Scientist: This site on human thioredoxin-like protein 4B mixes aromatic and aliphatic side chains with charged and polar ones. How can a nanobody cover the greasy parts while satisfying the polar groups it takes away from water?

The target sequence is: MSFLLPKLTSKKEVDQAIKSTAEKVLVLRFGRDEDPVCLQLDDILSKTSSDLSKMAAIYLVDVDQTAVYTQYFDISYIPSTVFFFNGQHMKVDYGSPDHTKFVGSFKTKQDFIDLIEVIYRGAMRGKLIVQSPIDPKNIPKYDLLYQDI

The starting nanobody is: EVQLVESGGGVVQPGRSLRLSCAASGFTIHEYIMHWVRQAPGKGLEWIGNILNEWFIKYNPSLKSLVTISRDDSTNTLYLQMNSLRAEDTAIYYCARERVRKEQGGRPPDFDSWGKGTLVTVSS

Predicted starting complex, target first:
């Protein structure tokens, strides 16, 4: 079952989502609704949101209207998904240098479900970083051109 | 006109605490990434930390245990709390506003507004 995911279009709305989300993994997808990879990711997010509703709250964030957040998290490629628990930025080791965000889309719905479960369980034990359960071969690669200049 | 005015500096004894204020006008501080930076006599600029909101505050690792950054959105004021002050903390302390832009990439922050600074002297 798919649900229409809520959208955040300002810094204030992102701040409020972080403030109001307790005891769940807050999932913020930074991107644009019309972007082809965002469409792939959003399909997975919407189809899994009901099954994950006890562990996660999922929001679509418009990168063009939240520049301060995209700047703070160094979001240079869309979609980028950032995770929080009780106001804490949750980091994930994907086998890549950047633990602060997931870039791209998931290969399967199950990969996203598994990731949320690991983040949730880690956060409930007080961890701020977890190991990704996703096969490293299935983690999207991206160009870090902005980081090299 | 954007203005940043630091206050709260002065002469303090080693081991004491001090809170600096940065009053902002011409913009709303909670819409920006705000920074504290200091410059000791004869030294370059040293970044202290920044704040995006109450959940996202970053500190220079070498200063992390000694400082706390906060803000009061109702008074549009940024704060720097410094504890256990030492002689090497003598510096001019500045607040700065990070320029907002859409392009990202690990480059150093670009500051578009600075205060004049407030001097902190730690001496017995």
């Amino acid at each position: 079952m798919s649900f229409l995911l809520p959208k955040l279009t300002s810094k204030k709305e992102v701040d409020q989502a972080i403030k109001s989300t307790a005891e769940k993994v807050l999932v913020l997808r930074f991107g644009r609704d019309e972007d082809p990879v965002c469409l792939q990711l959003d399909d997975i997010l919407s189809k899994t949101s009901s099954d994950l509703s006890k562990m996660a709250a999922i929001y679509l964030v418009d990168v063009d209207q939240t520049a301060v957040y995209t700047q703070y998290f160094d979001i240079s490629y869309i979609p980028s998904t950032v995770f929080f628990f009780n106001g804490q930025h949750m980091k994930v080791d994907y086998g890549s240098p950047d633990h602060t965000k997931f870039v791209g889309s998931f290969k399967t719905k199950q990969d996203f479900i598994d990731l949320i479960e690991v983040i949730y369980r880690g956060a409930m034990r007080g961890k701020l970083i977890v190991q990704s359960p996703i096969d490293p071969k299935n983690i999207p690669k991206y160009d870090l051109l902005y980081q090299d200049i | 006109e954007v203005q940043l005015v630091e206050s709260g500096g002065g002469v303090v004894q080693p081991g004491r605490s001090l809170r600096l204020s940065c009053a902002a006008s011409g913009f709303t501080i909670h819409e920006y990434i705000m920074h504290w930076v200091r410059q000791a006599p004869g030294k370059g600029l040293e970044w202290i930390g920044n704040i995006l909101n109450e959940w996202f505050i970053k500190y220079n690792p070498s200063l992390k245990s000694l400082v706390t950054i906060s803000r009061d959105d109702s008074t549009n004021t940024l704060y720097l709390q410094m504890n256990s002050l030492r002689a090497e903390d003598t510096a001019i302390y500045y607040c700065a506003r990070e320029r907002v832009r859409k392009e990202q990439g690990g480059r150093p922050p670009d500051f578009d507004s600075w205060g004049k600074g407030t001097l902190v002297t730690v001496s017995s």

Colleague: We can compare variants, each against the best design so far, called the reference. Every structure and outcome comes from computed models rather than measurement. Numbering runs sequentially along each chain, without an antibody scheme.

Scientist: Would swapping the start for the I33L and L52I variant improve predicted binding?

Colleague: No, it's a setback. Binder Ile33 in CDR1 and Leu52 in CDR2 both rest on target Val68 and Tyr72. The variant has no reliable pose, and this trial cannot separate the two edits.

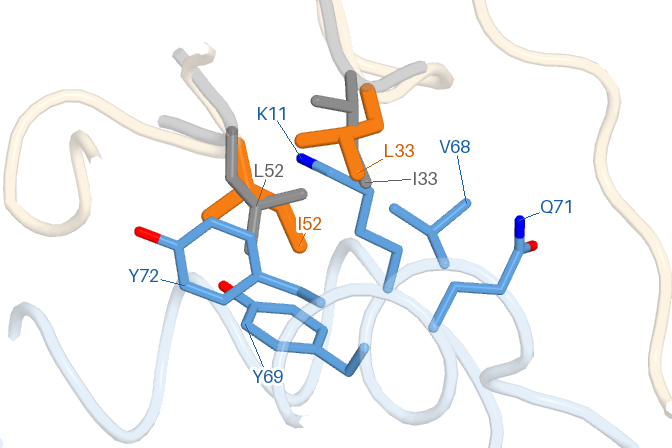
I33L and L52I near target Val68, Tyr69 and Tyr72, with old side chains gray, new ones orange and target residues blue. Throughout, dashed lines are the polar contacts of just the one model drawn; the description keeps to bonds found in a majority of the models.

Scientist: Does L52Y raise predicted binding?

Colleague: It lowers it sharply. Binder Leu52 sits among target Lys11, Val68, Tyr69 and Tyr72. Tyrosine gives no dependable placement, perhaps because its ring is too large for that space.

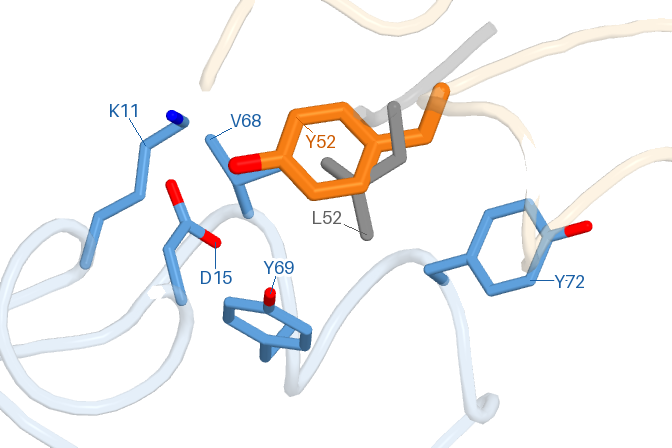
L52Y beside target Lys11, Val68, Tyr69 and Tyr72.

Scientist: Does K102G in CDR3 undermine the reference?

Colleague: No, it's predicted to keep pace, so the reference stays. Binder Lys102 only grazes target Asp64, and glycine only brushes target Ala67 and Gln71, suggesting there is little to lose.

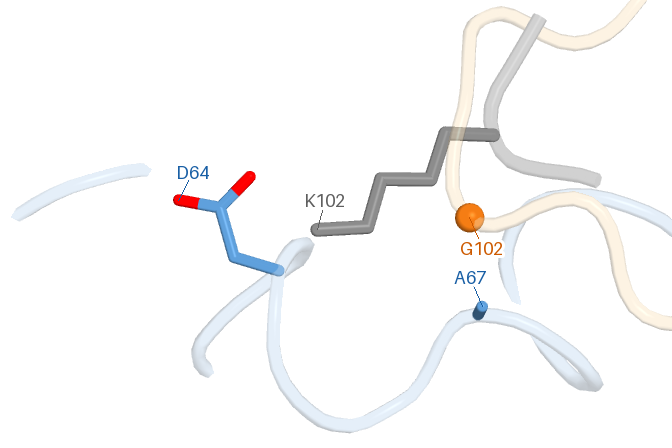
K102G near target Asp64 and Ala67.

Scientist: Which way does modelled affinity move with K58W?

Colleague: Downward. Binder Lys58 in CDR2 lies against target Tyr72, which tryptophan hardly touches. A flexible chain may follow that surface better than a rigid ring system.

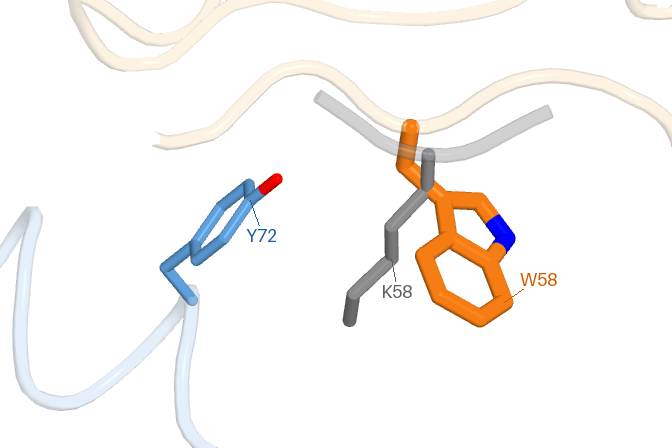
K58W beside target Tyr72.

Scientist: Would V100Y with G105T make a better binder?

Colleague: No, the prediction is a large setback. In the reference's CDR3, Val100 contacts target Ala67 and Val68, and the Gly105 backbone hydrogen-bonds to target Asp74. Either larger residue might crowd the loop, but there is no trustworthy pose to check.

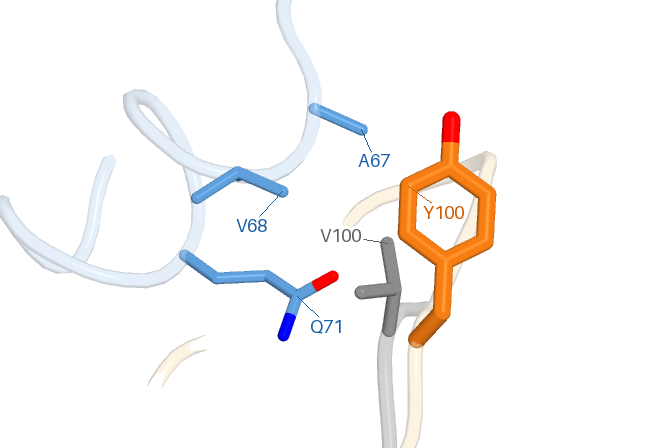
V100Y near target Ala67, Val68 and Gln71.

Scientist: Do G106T and R107Q raise predicted binding?

Colleague: They don't; it's flat. Binder position 106 goes from glancing contact to hydrogen bonds with target Ser76 and Gln147, while 107 loses a faint touch on target Ile149. The new bonds may merely replace bonds to water.

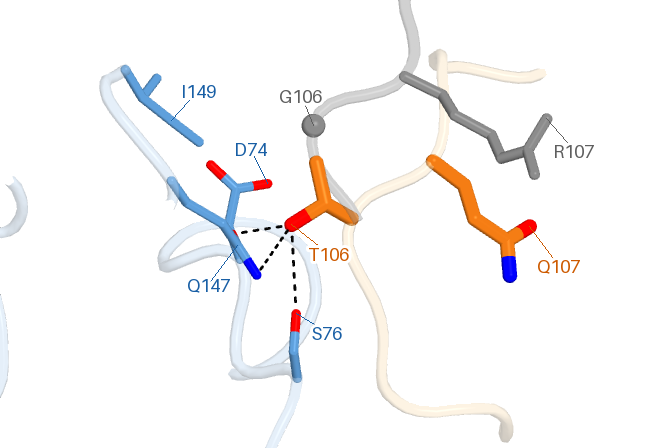
G106T and R107Q near target Asp74, Ser76, Gln147 and Ile149.

Scientist: Does L52I alone undermine the reference?

Colleague: Yes, predicted binding falls. Isoleucine keeps leucine's target neighbours, but binder Asn50 loses its hydrogen bond to target Tyr72. Branching closer to the backbone may disturb the local fit.

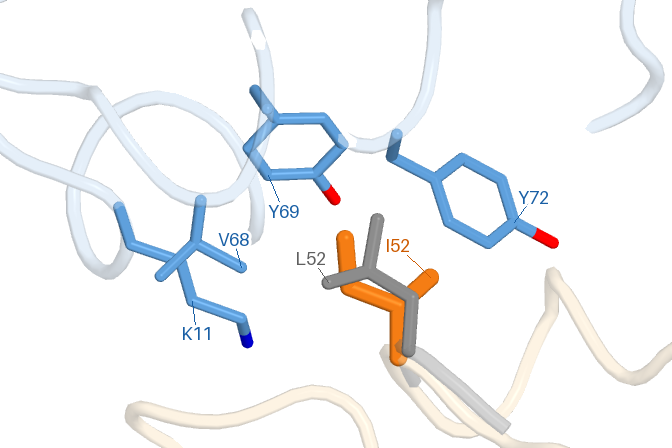
L52I among target Lys11, Val68, Tyr69 and Tyr72.

Scientist: Where does Q104V take the expected affinity?

Colleague: Nowhere; it stays put. Binder Gln104 in CDR3 lies against target Asp74 and Ser76, whereas valine meets target Val63, Ile75 and Ser76. Binder Val100 meanwhile loses target Val68, so gains and losses may cancel.

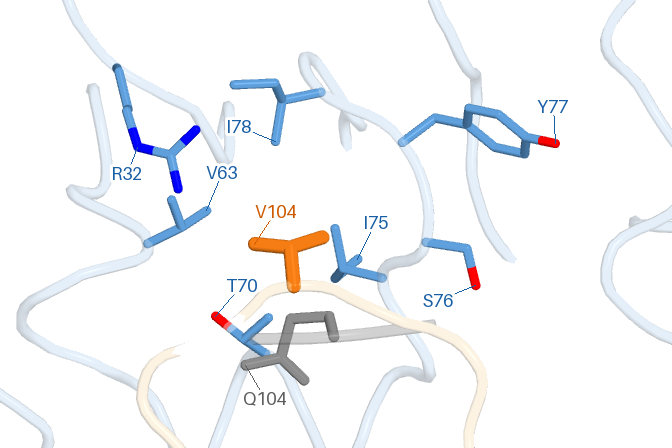
Q104V near target Val63, Ile75 and Ser76, with the old binder laid onto the new pose.

Scientist: Would switching to K58N be an improvement?

Colleague: No, it's a severe predicted setback, with no convincing pose. Asparagine may be too short to lie along target Tyr72 as lysine does.

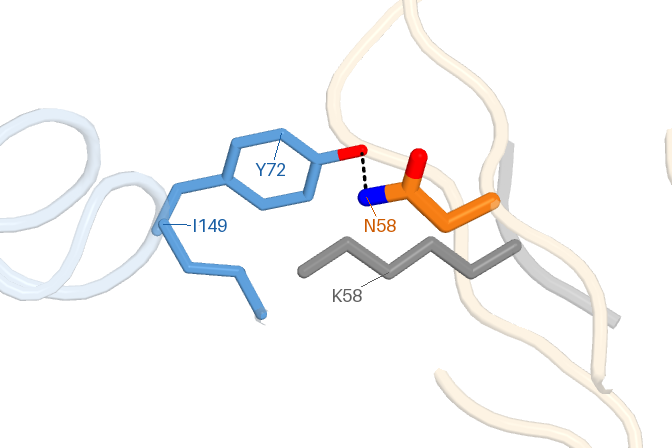
K58N near target Tyr72 and Ile149.

Scientist: Does V100M raise computed binding?

Colleague: It lowers it. Methionine keeps target Ala67 and Val68 and adds Gln71, but binder His30 loses its backbone bond to target Lys11, and binder Trp55 loses target Ile18 and Gly87. The longer side chain may shift the whole nanobody.

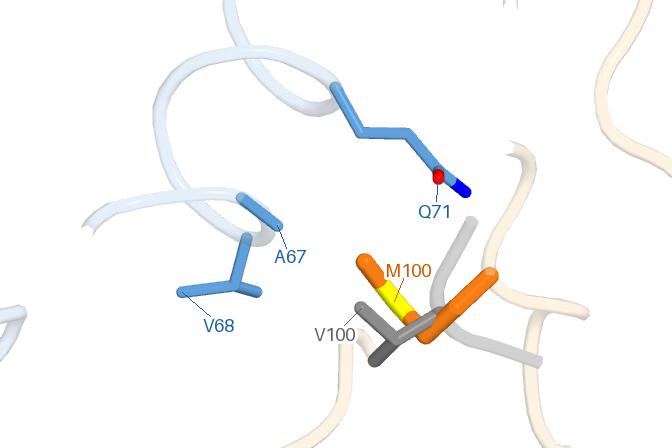
V100M beside target Ala67, Val68 and Gln71.

Scientist: Does F56L undermine what the reference does well?

Colleague: No, it builds on it, with a large predicted gain, and becomes the reference. This CDR2 residue gives up target Ile18 but keeps Tyr69, Tyr72, Phe73 and Phe84. Binder Ile57 and Lys58 gain hydrogen bonds to target Tyr72, so the smaller leucine plausibly lets this stretch settle against the aromatic cluster.

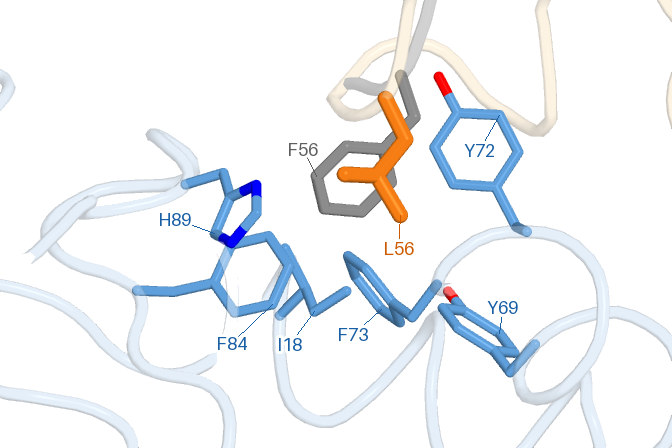
F56L among target Ile18, Tyr69, Tyr72, Phe73 and Phe84.

Scientist: Which way do R101Y and G106P move predicted affinity?

Colleague: Neither way, so they aren't kept. Binder position 101 bonds to target Gln71 through its backbone, which tyrosine does too. Proline adds packing against target Ser76 without evident benefit.

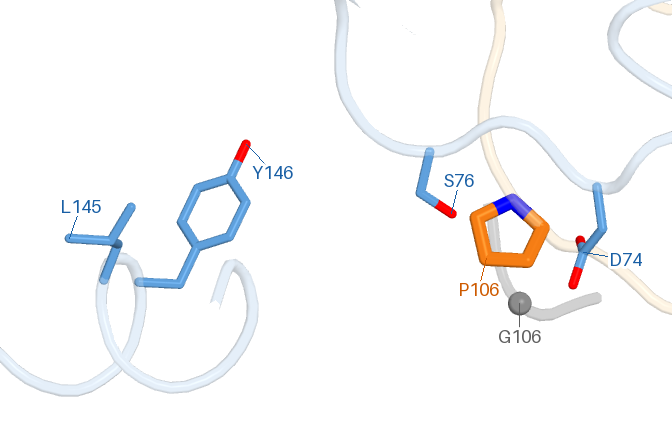
G106P near target Asp74, Ser76, Leu145 and Tyr146.

Scientist: Would adopting H30D and W55F improve on the reference?

Colleague: Yes, it's a predicted improvement, and both carry forward. In CDR1, binder Asp30 keeps histidine's backbone bond to target Lys11 and adds a salt bridge to it, though it sits near target Asp15, a like charge. In CDR2, Phe55 keeps tryptophan's packing on target Ile18, Lys19 and Gly87 but leaves Asp15. Charge pairing, the smaller ring or both could be responsible.

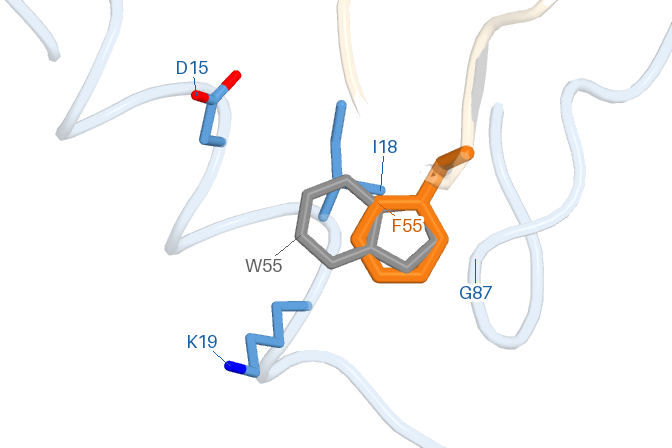
W55F beside target Asp15, Ile18, Lys19 and Gly87.

Scientist: Does Q104L raise modelled binding?

Colleague: It does, and it joins the reference. By now binder Gln104 has no steady partner, whereas leucine rests on target Thr70, and binder Val100 gains contact with target Val68. Leucine's reach may explain why it helps where valine doesn't, although those trials use different references.

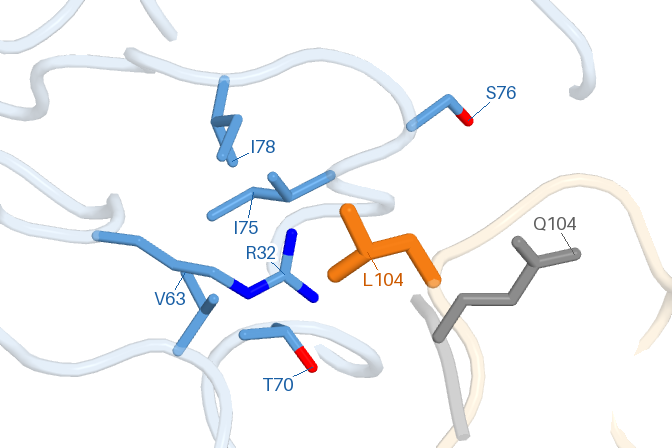
Q104L near target Val63, Thr70, Ile75 and Ser76.

Scientist: Do L52I and R107K undermine this reference?

Colleague: Yes, expected binding drops. Binder Asn50 again loses its bond to target Tyr72, and position 107 loses only a slight touch on target Tyr146. Since L52I also hurts alone, it is the likelier cause.

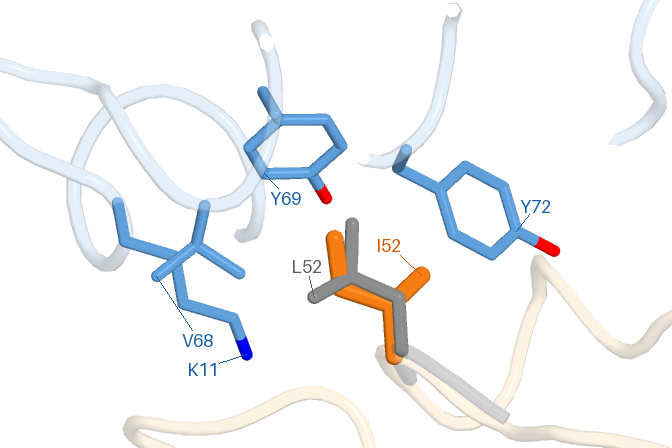
L52I beside target Lys11, Val68, Tyr69 and Tyr72.

Scientist: Where does predicted affinity go with K58Q and R99K?

Colleague: It stays put, as does the reference. Binder Gln58 loses lysine's hydrogen bonds to target Tyr72 but still lies against it, and position 99 keeps its backbone bond to target Gln71. Reach may matter more than charge at 58, though a new salt bridge from binder Glu31 to target Lys12 could mask a cost.

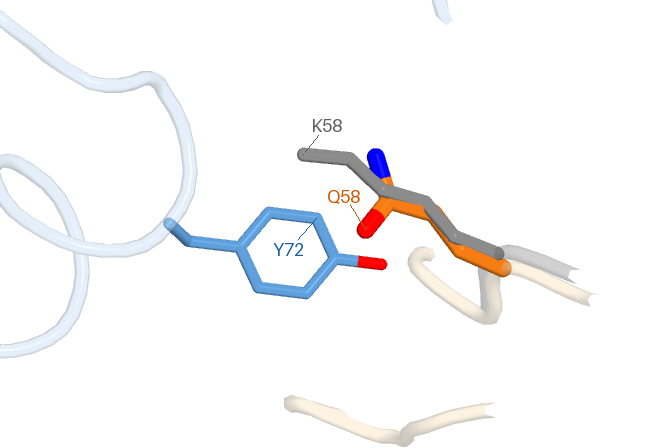
K58Q beside target Tyr72.

Scientist: Would the L52P and L56F variant serve us better?

Colleague: No, it's a predicted setback. Proline keeps only target Tyr72 among leucine's packing partners, while phenylalanine regains target Ile18 and loses Phe73. Both may contribute, since L56F reverses an earlier gain.

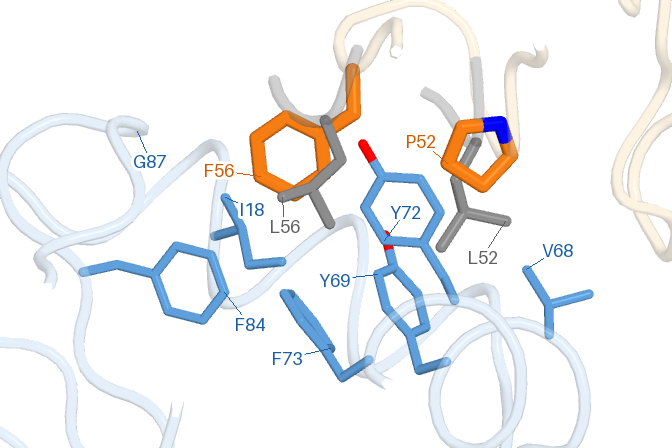
L52P and L56F among target Ile18, Val68, Tyr69, Tyr72 and Phe73.

Scientist: Do L52D and G106N raise computed binding?

Colleague: They lower it greatly, leaving no credible pose. Binder Gly106 only skims the target in the reference, whereas Leu52 has largely nonpolar neighbours. Burying a carboxylate there is probably costly, though the trial doesn't isolate it.

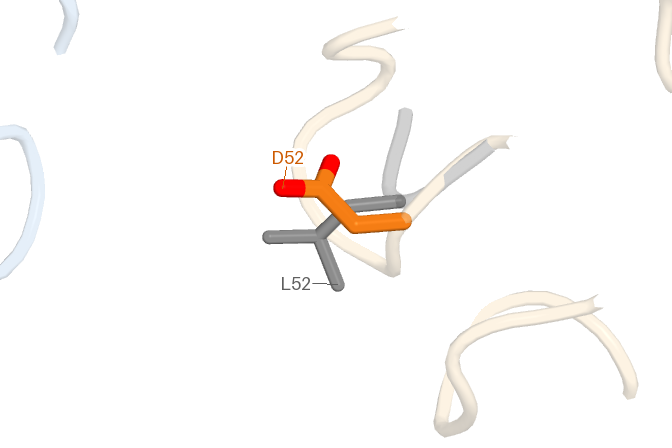
L52D with the old binder laid onto the new pose and no target residue close enough to draw.

Scientist: Does E98K in CDR3 undermine the reference?

Colleague: No, it keeps pace in the prediction and isn't adopted. Binder Glu98 hydrogen-bonds to target Gln71, while lysine bonds to the backbone of target Ile149. Several bonds to target Tyr72 disappear, perhaps offset by new contacts elsewhere.

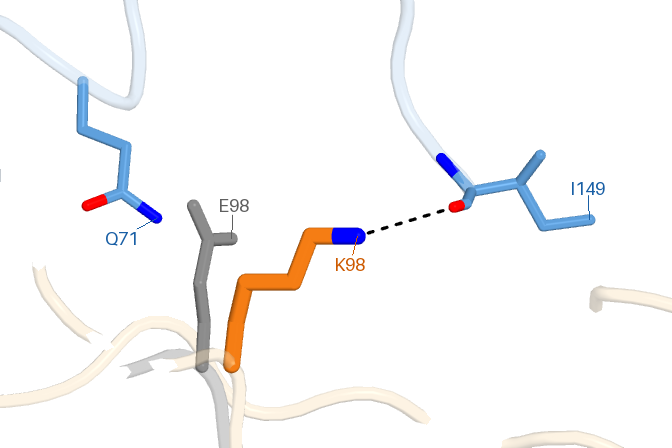
E98K near target Gln71 and Ile149.

Scientist: Which design ranks highest overall?

Colleague: The one carrying H30D, W55F, F56L and Q104L. It is predicted to bind far better than the start, with a confidently modelled interface in which binder Asp30 makes its salt bridge to target Lys12.

Its sequence is: EVQLVESGGGVVQPGRSLRLSCAASGFTIDEYIMHWVRQAPGKGLEWIGNILNEFLIKYNPSLKSLVTISRDDSTNTLYLQMNSLRAEDTAIYYCARERVRKELGGRPPDFDSWGKGTLVTVSS

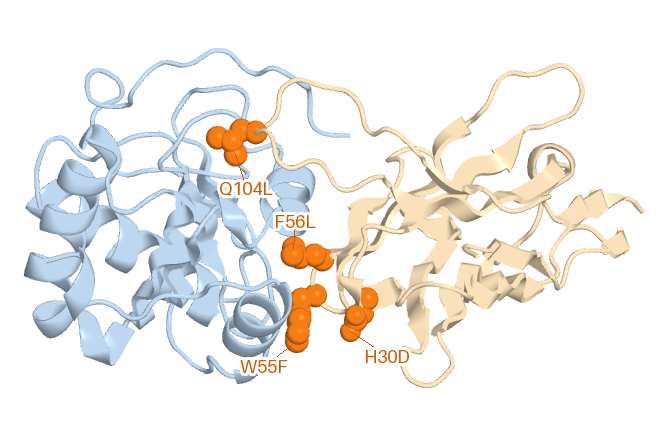
The whole final complex, with the target pale blue, the binder pale orange and side chains that differ from the start as orange spheres.

Scientist: So what does this target want from a binder?

Colleague: The predictions favor a close CDR2 fit around target Tyr69 and Tyr72: leucines at binder positions 52 and 56, a long, flexible lysine or glutamine at 58, and hydrogen bonds from Asn50 and Asn53. In CDR3 they favor compact valine at 100 and leucine at 104, with backbone bonds to target Gln71. Binder Asp30 and Phe55 are supported only as a pair.

They tolerate the edits that rank level at binder positions 98, 99, 101, 102, 106 and 107. They argue against isoleucine or tyrosine at 52, and probably proline or aspartate, as well as phenylalanine at 56, tryptophan or asparagine at 58, and added bulk at 100.